# Reshaping a nanobody against NleG

The surface this nanobody covered on NleG, a non-LEE-encoded effector from Escherichia coli, was made of two loops and a helix. It mixed prolines, leucines and an isoleucine with a few polar and charged side chains. Every complex described here was a computer model, and every binding outcome a prediction drawn from it.

Target sequence: MLRNRILSALPGMGGRNSLQEKISECAFTVDIEKLQCPITLEQPEKGIFVKNSDGSDVCTLFDAAAFSRLTGEDLPHPLTREPITSSMIVSQEQCIYDQAKGNFVIK

Starting nanobody: QVQLQESGGGLVEAGGSLRLSCLGSGLLLSFPTMGWFRQAPGKEREFVASIMISSRFTNYADSVKGRFTISRDNAKNTVYLQMSSLKPEDTAVYYCAGVDSTFNKVWGQGTQVTVSS

Backbone model:
């Protein structure tokens, strides 16, 4: 119990709780064929869109459970190695497929 | 162009162990994620395990959790699958796969694993 108070006072520790809440809010049932999660190497049943960096308009589809475990281990974005922030996690409605980029982007 | 070669397959009794290896040629370290898939006769290819190359973050299919361990040796450009407590249901051709940053998958040739009862 006292260890959790000390850890929660460190910079960035509160962000993991915010990340888990955002993941739960933004996860959706995937119906997009031929797209695969970079972590699991397969099409997710429950997915989440994550911006490639905080300032990027480009989004990547991840398996929601795998991404949640990755953020719980405080690991960076799988493709860009940038820190993951809650503002990078976006809803399905905010994203659209861009054929020119071969990826999803923020509307 | 990276090519993947699996090895270590064979015949093993139920309850036994095998270690599969996947040797990459070329730019193996350019893949964000490597993994193992398997295909039993008459079934679709299914995910087994994956590992992120830089962080060693792993993910497993529920059917193999606690029995299989994926790992890597960066110096040897090799990914391993340690299989323990093998069951006849694990009988399949096992494929190594890598996914590049554009989500193109590169497959190995496959190695047969046969688990006898």
């Amino acid at each position: 119990m006292l260890r959790n108070r000390i850890l929660s006072a460190l910079p960035g520790m509160g962000g993991r709780n915010s990340l888990q809440e955002k993941i739960s809010e933004c996860a959706f049932t995937v119906d997009i064929e031929k797209l695969q999660c970079p972590i699991t190497l397969e099409q997710p049943e429950k997915g989440i869109f994550v911006k490639n960096s905080d300032g990027s308009d480009v989004c990547t589809l991840f398996d929601a459970a795998a991404f949640s475990r990755l953020t719980g281990e405080d690991l960076p974005h799988p493709l860009t190695r940038e820190p993951i922030t809650s503002s990078m996690i976006v809803s399905q409605e905010q994203c659209i497929y861009d054929q020119a980029k071969g990826n999803f982007v923020i509307k | 162009q990276v090519q993947l070669q699996e090895s270590g397959g064979g015949l093993v009794e139920a309850g036994g162990s095998l270690r599969l290896s996947c040797l990459g040629s070329g730019l193996l370290l350019s893949f964000p994620t490597m993994g193992w898939f398997r295909q039993a006769p008459g079934k679709e290819r299914e995910f087994v395990a994956s590992i992120m190359i830089s962080s060693r973050f792993t993910n497993y299919a529920d059917s193999v959790k606690g029995r299989f361990t994926i790992s890597r040796d960066n110096a040897k450009n090799t990914v391993y699958l340690q299989m323990s407590s093998l069951k006849p249901e694990d009988t399949a051709v096992y494929y190594c796969a890598g996914v590049d940053s554009t989500f193109n998958k590169v497959w190995g040739q496959g190695t047969q694993v046969t688990v006898s009862s």

Numbering runs sequentially along each chain, without an antibody scheme. Each round mutated the parent, the best design up to that point.

## Round 1: L29S

Changing L to S at position 29 left predicted affinity about the same. Neither side chain at this CDR1 site made steady contact with the target. The binder's S54 lost a hydrogen bond to target R81, at no apparent cost. The parent stayed.

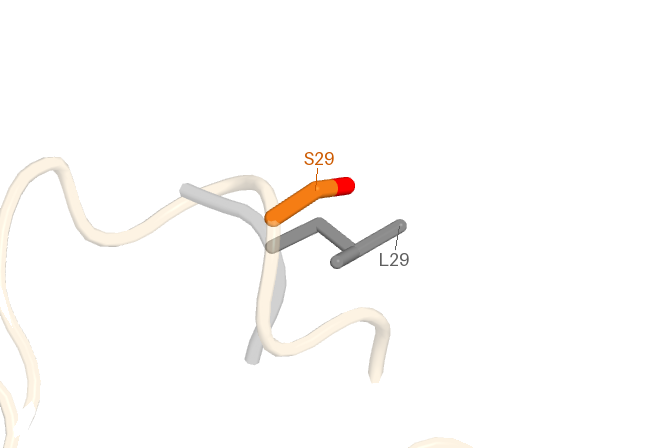
L29S, with no target residue near enough to draw; close-ups show old side chains in gray, new ones in orange and target residues in blue. Only one of the repeated predictions is pictured each time, with dashes for its possible hydrogen bonds; the text follows the consensus of the predictions, so the two can differ.

## Round 2: G35M and F103H

G to M at position 35, together with F to H at position 103, lowered predicted affinity, and both were dropped. In CDR1, G35 had grazed target L41, while F103 in CDR3 had rested against target P38, T60 and L79. The variant could not be placed reliably. Added bulk at 35 or polarity at 103 could have been responsible.

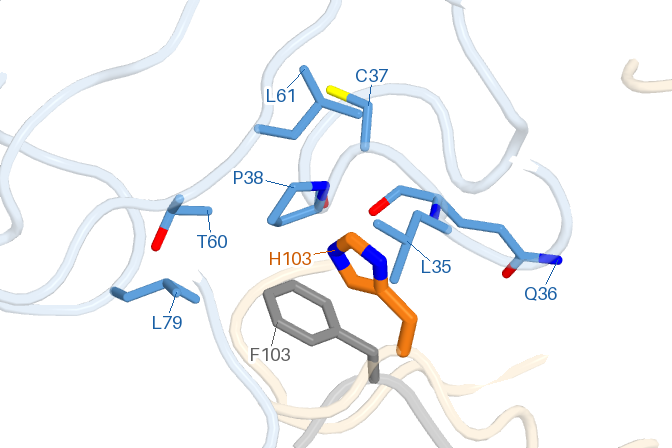
F103H laid onto the parent's pose, near target P38, T60 and L79.

## Round 3: M34A

With M to A at position 34, predicted affinity held steady and the parent remained. This CDR1 residue gave up a marginal contact with target L41, while the binder's M52 picked up target I39. The long side chain seemed dispensable.

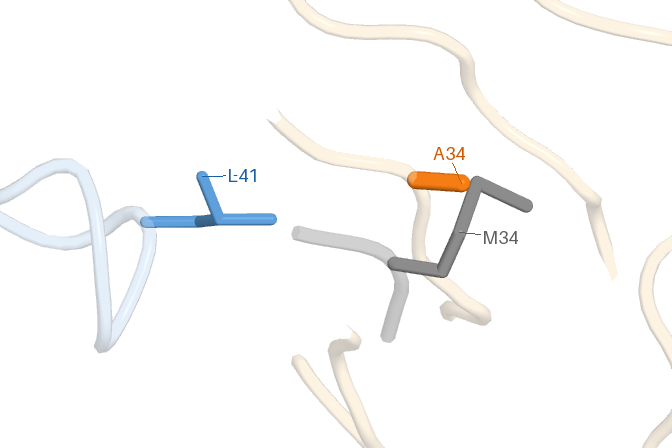
M34A beside target L41.

## Round 4: N59D

Predicted affinity fell with N to D at position 59, which was discarded. The CDR2 asparagine had hydrogen-bonded to target R69. Aspartate might have been expected to pair with that arginine, but no dependable pose emerged, so the contacts left the drop unexplained.

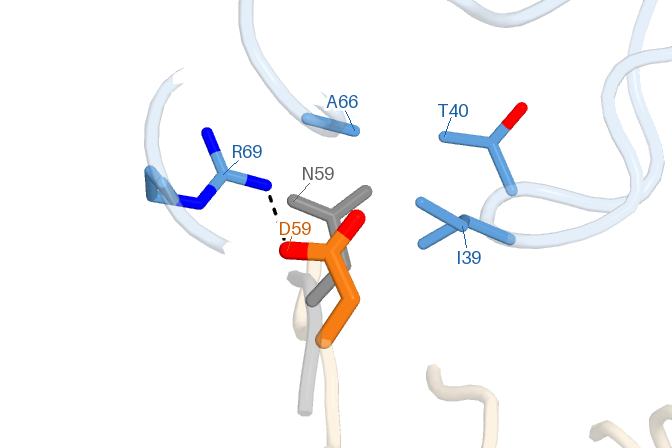
N59D with target I39, T40, A66 and R69.

## Round 5: N59L

N to L at position 59 made little difference to predicted affinity, and the parent stood. Leucine traded the hydrogen bond for glancing contacts with target I39, T40, A66 and R69, and the binder's framework F47 lost contact with target E42. The bond therefore looked optional, suggesting that aspartate's problem had been its charge.

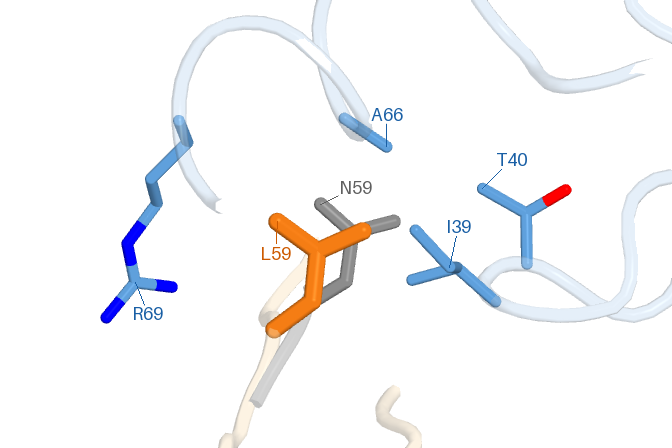
N59L with target I39, T40, A66 and R69.

## Round 6: M34P

M to P at position 34 gave lower predicted affinity and was set aside. Methionine had only brushed target L41, and the proline variant's pose was uncertain. Since alanine had been tolerated, the likely trouble was proline's constrained backbone and missing amide hydrogen.

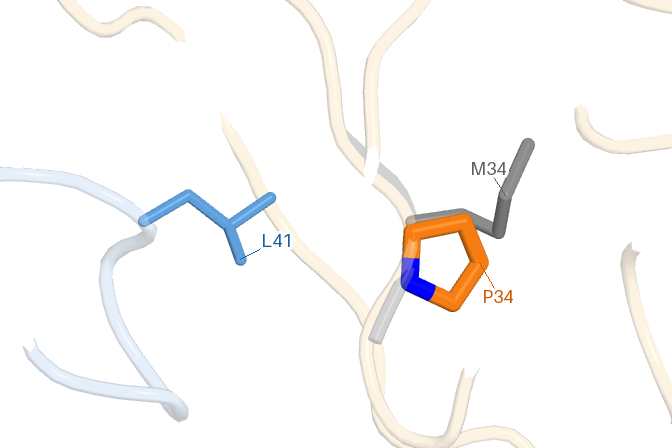
M34P beside target L41.

## Round 7: F103L

Predicted affinity rose with F to L at position 103, making this the new parent. Leucine kept the CDR3 contacts with target P38 and L79 but let go of target T60, and the binder's S54 lost its hydrogen bond to target R81. A smaller aliphatic group may have fitted this nonpolar patch more comfortably than a ring.

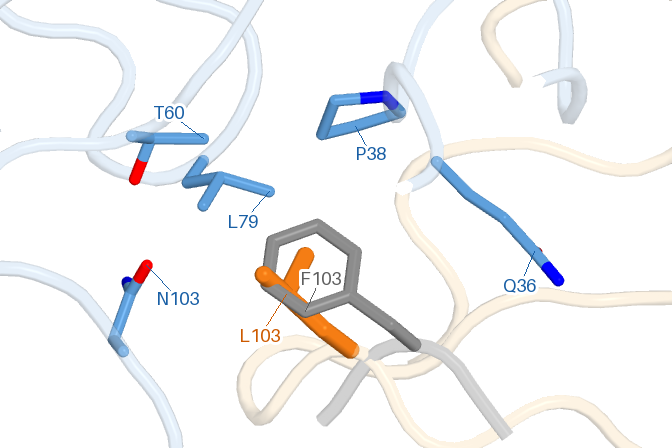
F103L with target Q36, P38, T60 and L79.

## Round 8: F57Y

F to Y at position 57 sent predicted affinity far lower, so phenylalanine stayed. Its ring in CDR2 had nestled among target I39, R69, L70, E73 and L75, whereas the tyrosine variant had no trustworthy pose. The pocket probably lacked room or a bonding partner for the hydroxyl.

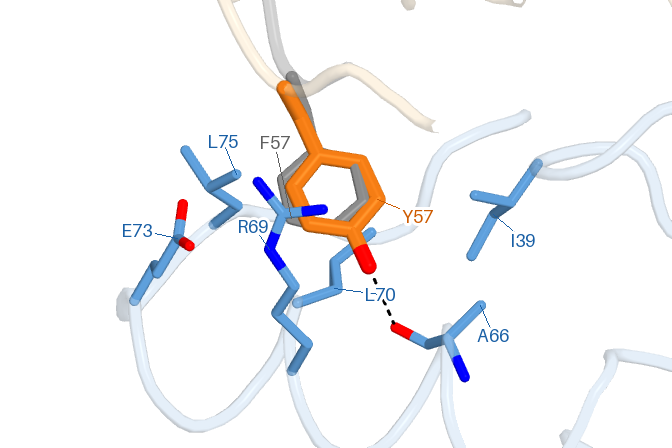
F57Y among target I39, R69, L70, E73 and L75.

## Round 9: S101A

After S to A at position 101, predicted affinity was essentially unchanged, as was the parent. A faint CDR3 contact with target L79 disappeared, and the binder's S54 settled against target R81. The serine hydroxyl evidently contributed little.

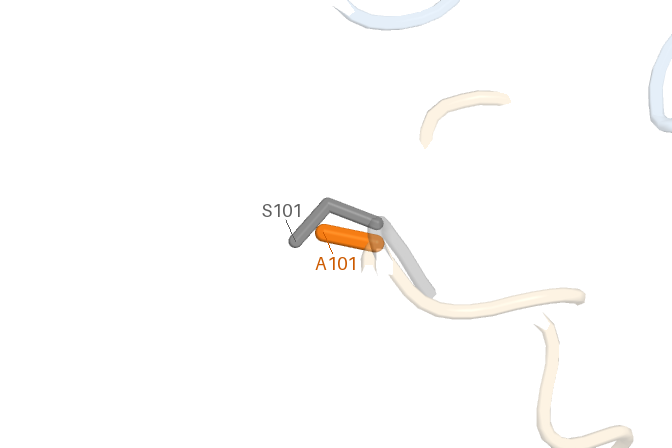
S101A, with no target residue close enough to draw.

## Round 10: F31L

F to L at position 31 also left predicted affinity level and was not kept. Neither residue at this CDR1 site engaged the target consistently. The binder's V99 gained a contact with target P38, without a clear benefit.

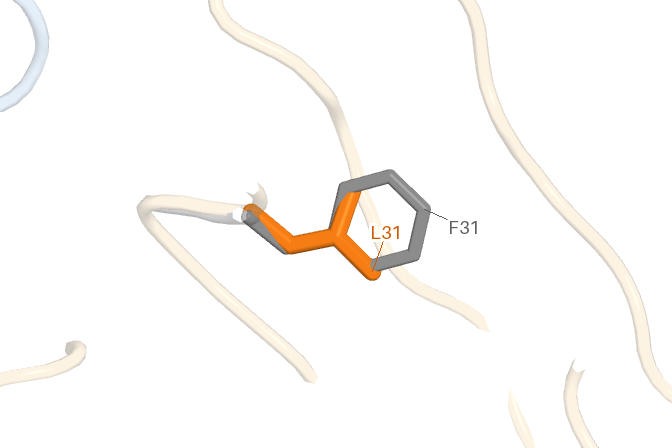
F31L, with no target residue within drawing range.

## Round 11: L29Y

L to Y at position 29 brought lower predicted affinity, and leucine was retained. In this parent it lightly touched target R81, while tyrosine made no lasting contact. That small loss hardly explained the result, given that serine had been tolerated. The larger ring may have disturbed CDR1.

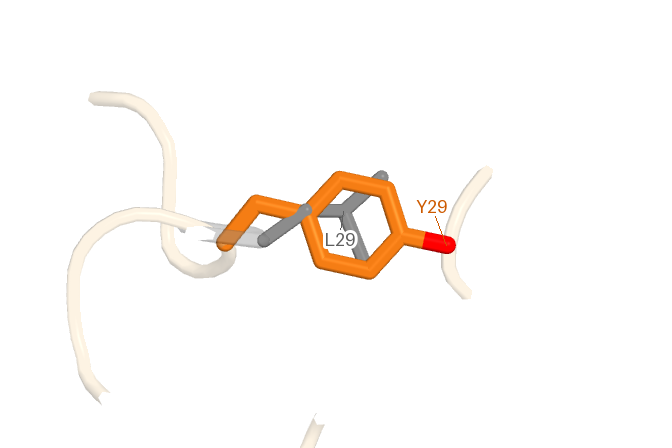
L29Y, with no target residue near enough to show.

## Round 12: S55L

Predicted affinity was lower with S to L at position 55, which was not carried forward. The CDR2 serine had sat against target L75, but leucine met target P76 instead. Although the binder's S54 regained its hydrogen bond to target R81, the bulkier residue seemed a poorer fit beside L75.

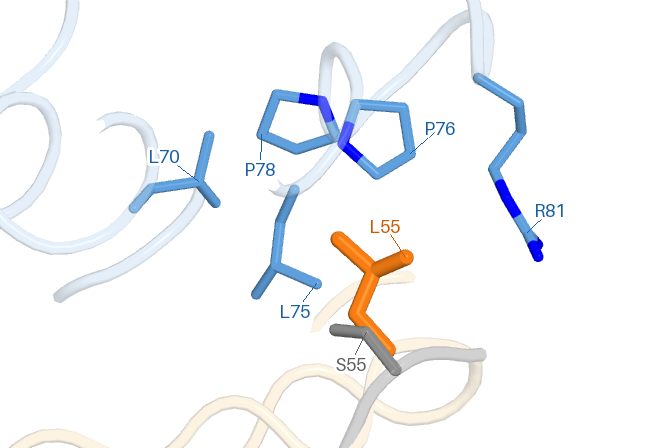
S55L with target L70, L75, P76, P78 and R81.

## Round 13: G35L

G to L at position 35 reduced predicted affinity, so glycine stayed. Leucine pressed against target T40 and L41, where glycine had just skimmed L41, and the backbone of binder F47 gained a hydrogen bond to target E42. However, binder T33 lost its bond to the target's P38 backbone and its contact with L41, and binder K105 lost its bond to the L41 backbone. The added bulk probably nudged this target loop out of its seat.

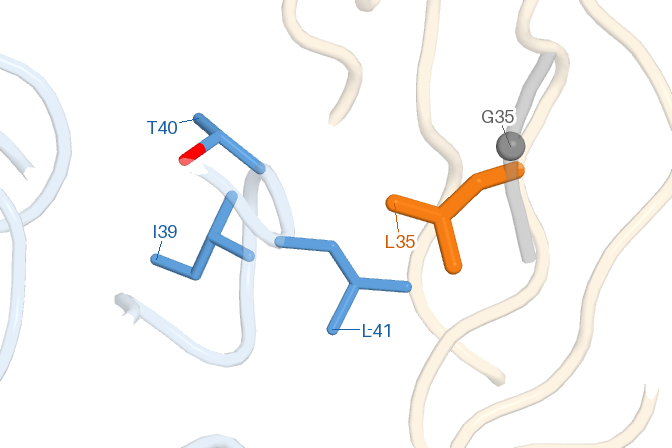
G35L against target I39, T40 and L41.

## Round 14: P32A

P to A at position 32 produced higher predicted affinity and entered the parent. Proline in CDR1 had leaned on target L79, whereas alanine only brushed target P78 and L79. The binder's S54 came to rest on target R81. These contacts did not clearly explain the gain, though removing proline may have let CDR1 relax.

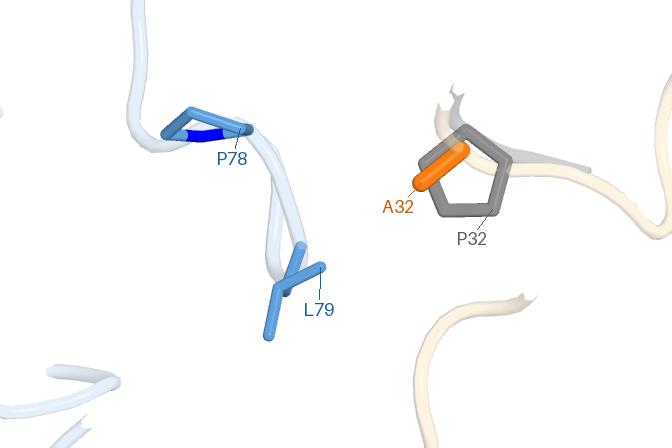
P32A beside target P78 and L79.

## Round 15: F57E

With F to E at position 57, predicted affinity dropped sharply and the parent stood. No reliable pose was found. Glutamate would have put a charge beside target I39, L70 and L75, with target E73 potentially offsetting any attraction to R69. Like tyrosine, it pointed to a pocket that preferred a nonpolar occupant.

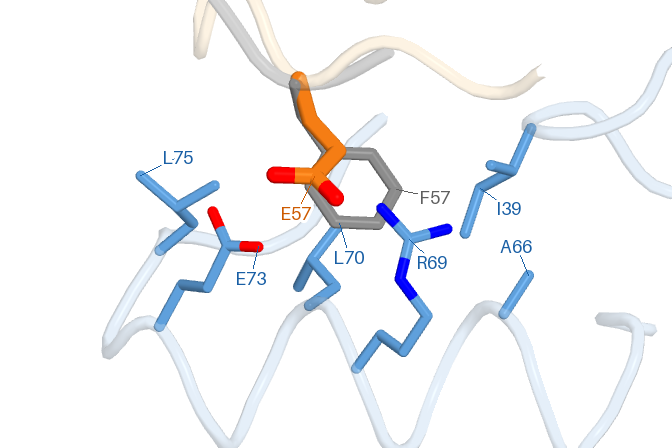
F57E laid onto the parent's pose, among target I39, R69, L70, E73 and L75.

## Round 16: R56G

R to G at position 56 raised predicted affinity and was adopted. Neither residue held a steady target contact, so the cause was probably indirect. Glycine may have eased the CDR2 turn next to binder F57, or removed a positive charge unhelpful near the target's arginines.

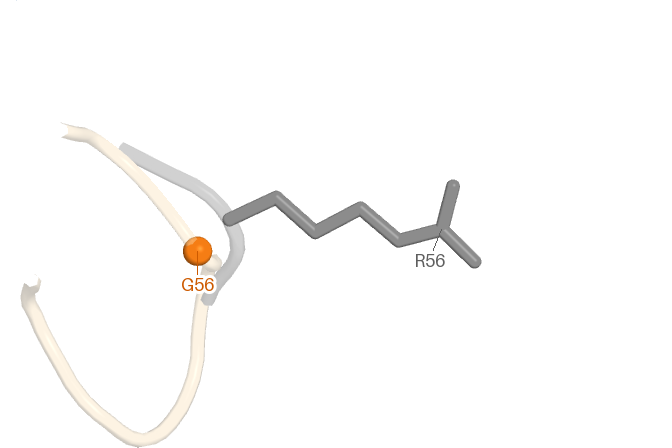
R56G, with no target residue close enough to show.

## Round 17: V99M

Predicted affinity barely moved with V to M at position 99, and valine stayed. Methionine extended this CDR3 residue's reach from target L41 to P38, and binder K105 bonded to the L41 backbone. Meanwhile, binder S50 and S101 lost their contacts with target L41 and L79, respectively. Gains and losses appeared to cancel.

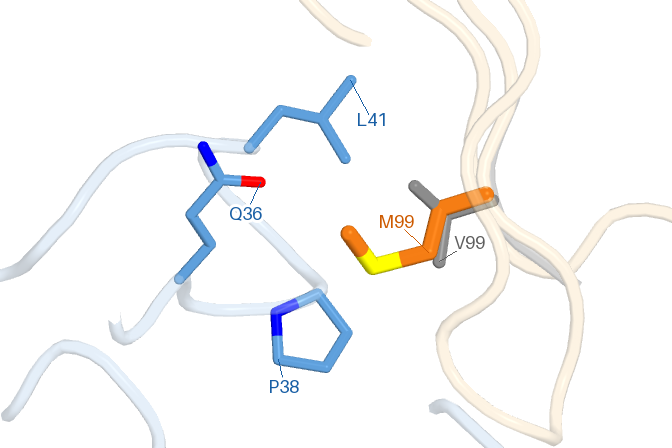
V99M with target Q36, P38 and L41.

## Round 18: M34V and M52V

M to V at position 34 and M to V at position 52 together gave higher predicted affinity, and both were kept. V34 grazed target L41 as methionine had. In CDR2, V52 retained target P78 but gave up target I39 and L70. Binder V99 gained target P38, while binder S50 lost target L41. Shorter, stiffer side chains may have seated the loops better, but neither mutation could be credited alone.

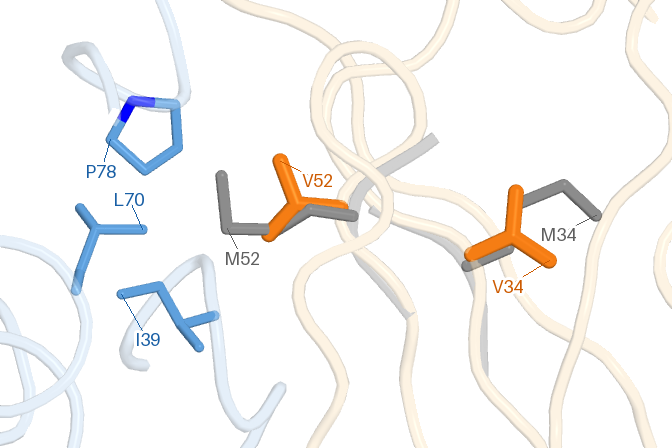
M52V and M34V, with target I39, L70 and P78.

## What the target wants

The best design carried P32A, M34V, M52V, R56G and F103L. Its modelled interface was confident, and its predicted affinity was far higher than the starting nanobody's.

Final nanobody: QVQLQESGGGLVEAGGSLRLSCLGSGLLLSFATVGWFRQAPGKEREFVASIVISSGFTNYADSVKGRFTISRDNAKNTVYLQMSSLKPEDTAVYYCAGVDSTLNKVWGQGTQVTVSS

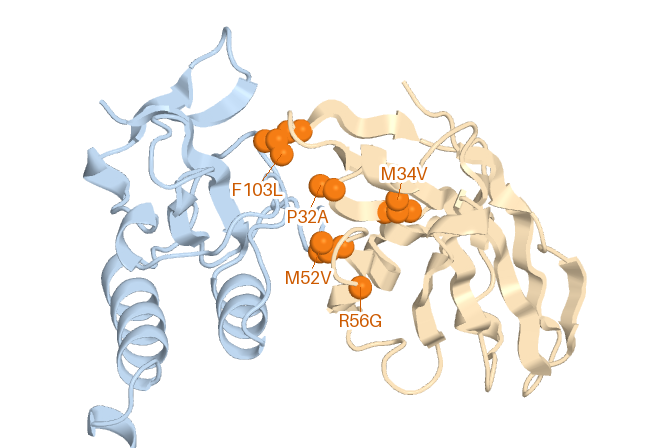
The final complex, with the target in pale blue, the binder in pale orange and the changed side chains as orange spheres.

The predictions favored phenylalanine at binder position 57, in the pocket formed by target I39, R69, L70, E73 and L75. Around target P38, L41, P78 and L79, they favored modest nonpolar side chains: A32, V99, L103 and, alongside V34, V52. Binder framework residues F37 and F47, never varied, covered target L41 and T40/E42, respectively.

Hydrogen bonds ran from binder T33 and S50 to the target's P38 and I39 backbone, from binder K105 to target Q36, and from binder N59 to target R69, although leucine was tolerated at 59. The backbones of binder L29 and T58 also bonded to target R81 and R69, respectively.

The predictions preferred small residues at binder positions 35, 55 and 56. They argued against tyrosine at 29, proline at 34, aspartate at 59 and, most strongly, tyrosine or glutamate at 57. Overall, this surface appeared to reward a compact fit more than added bulk.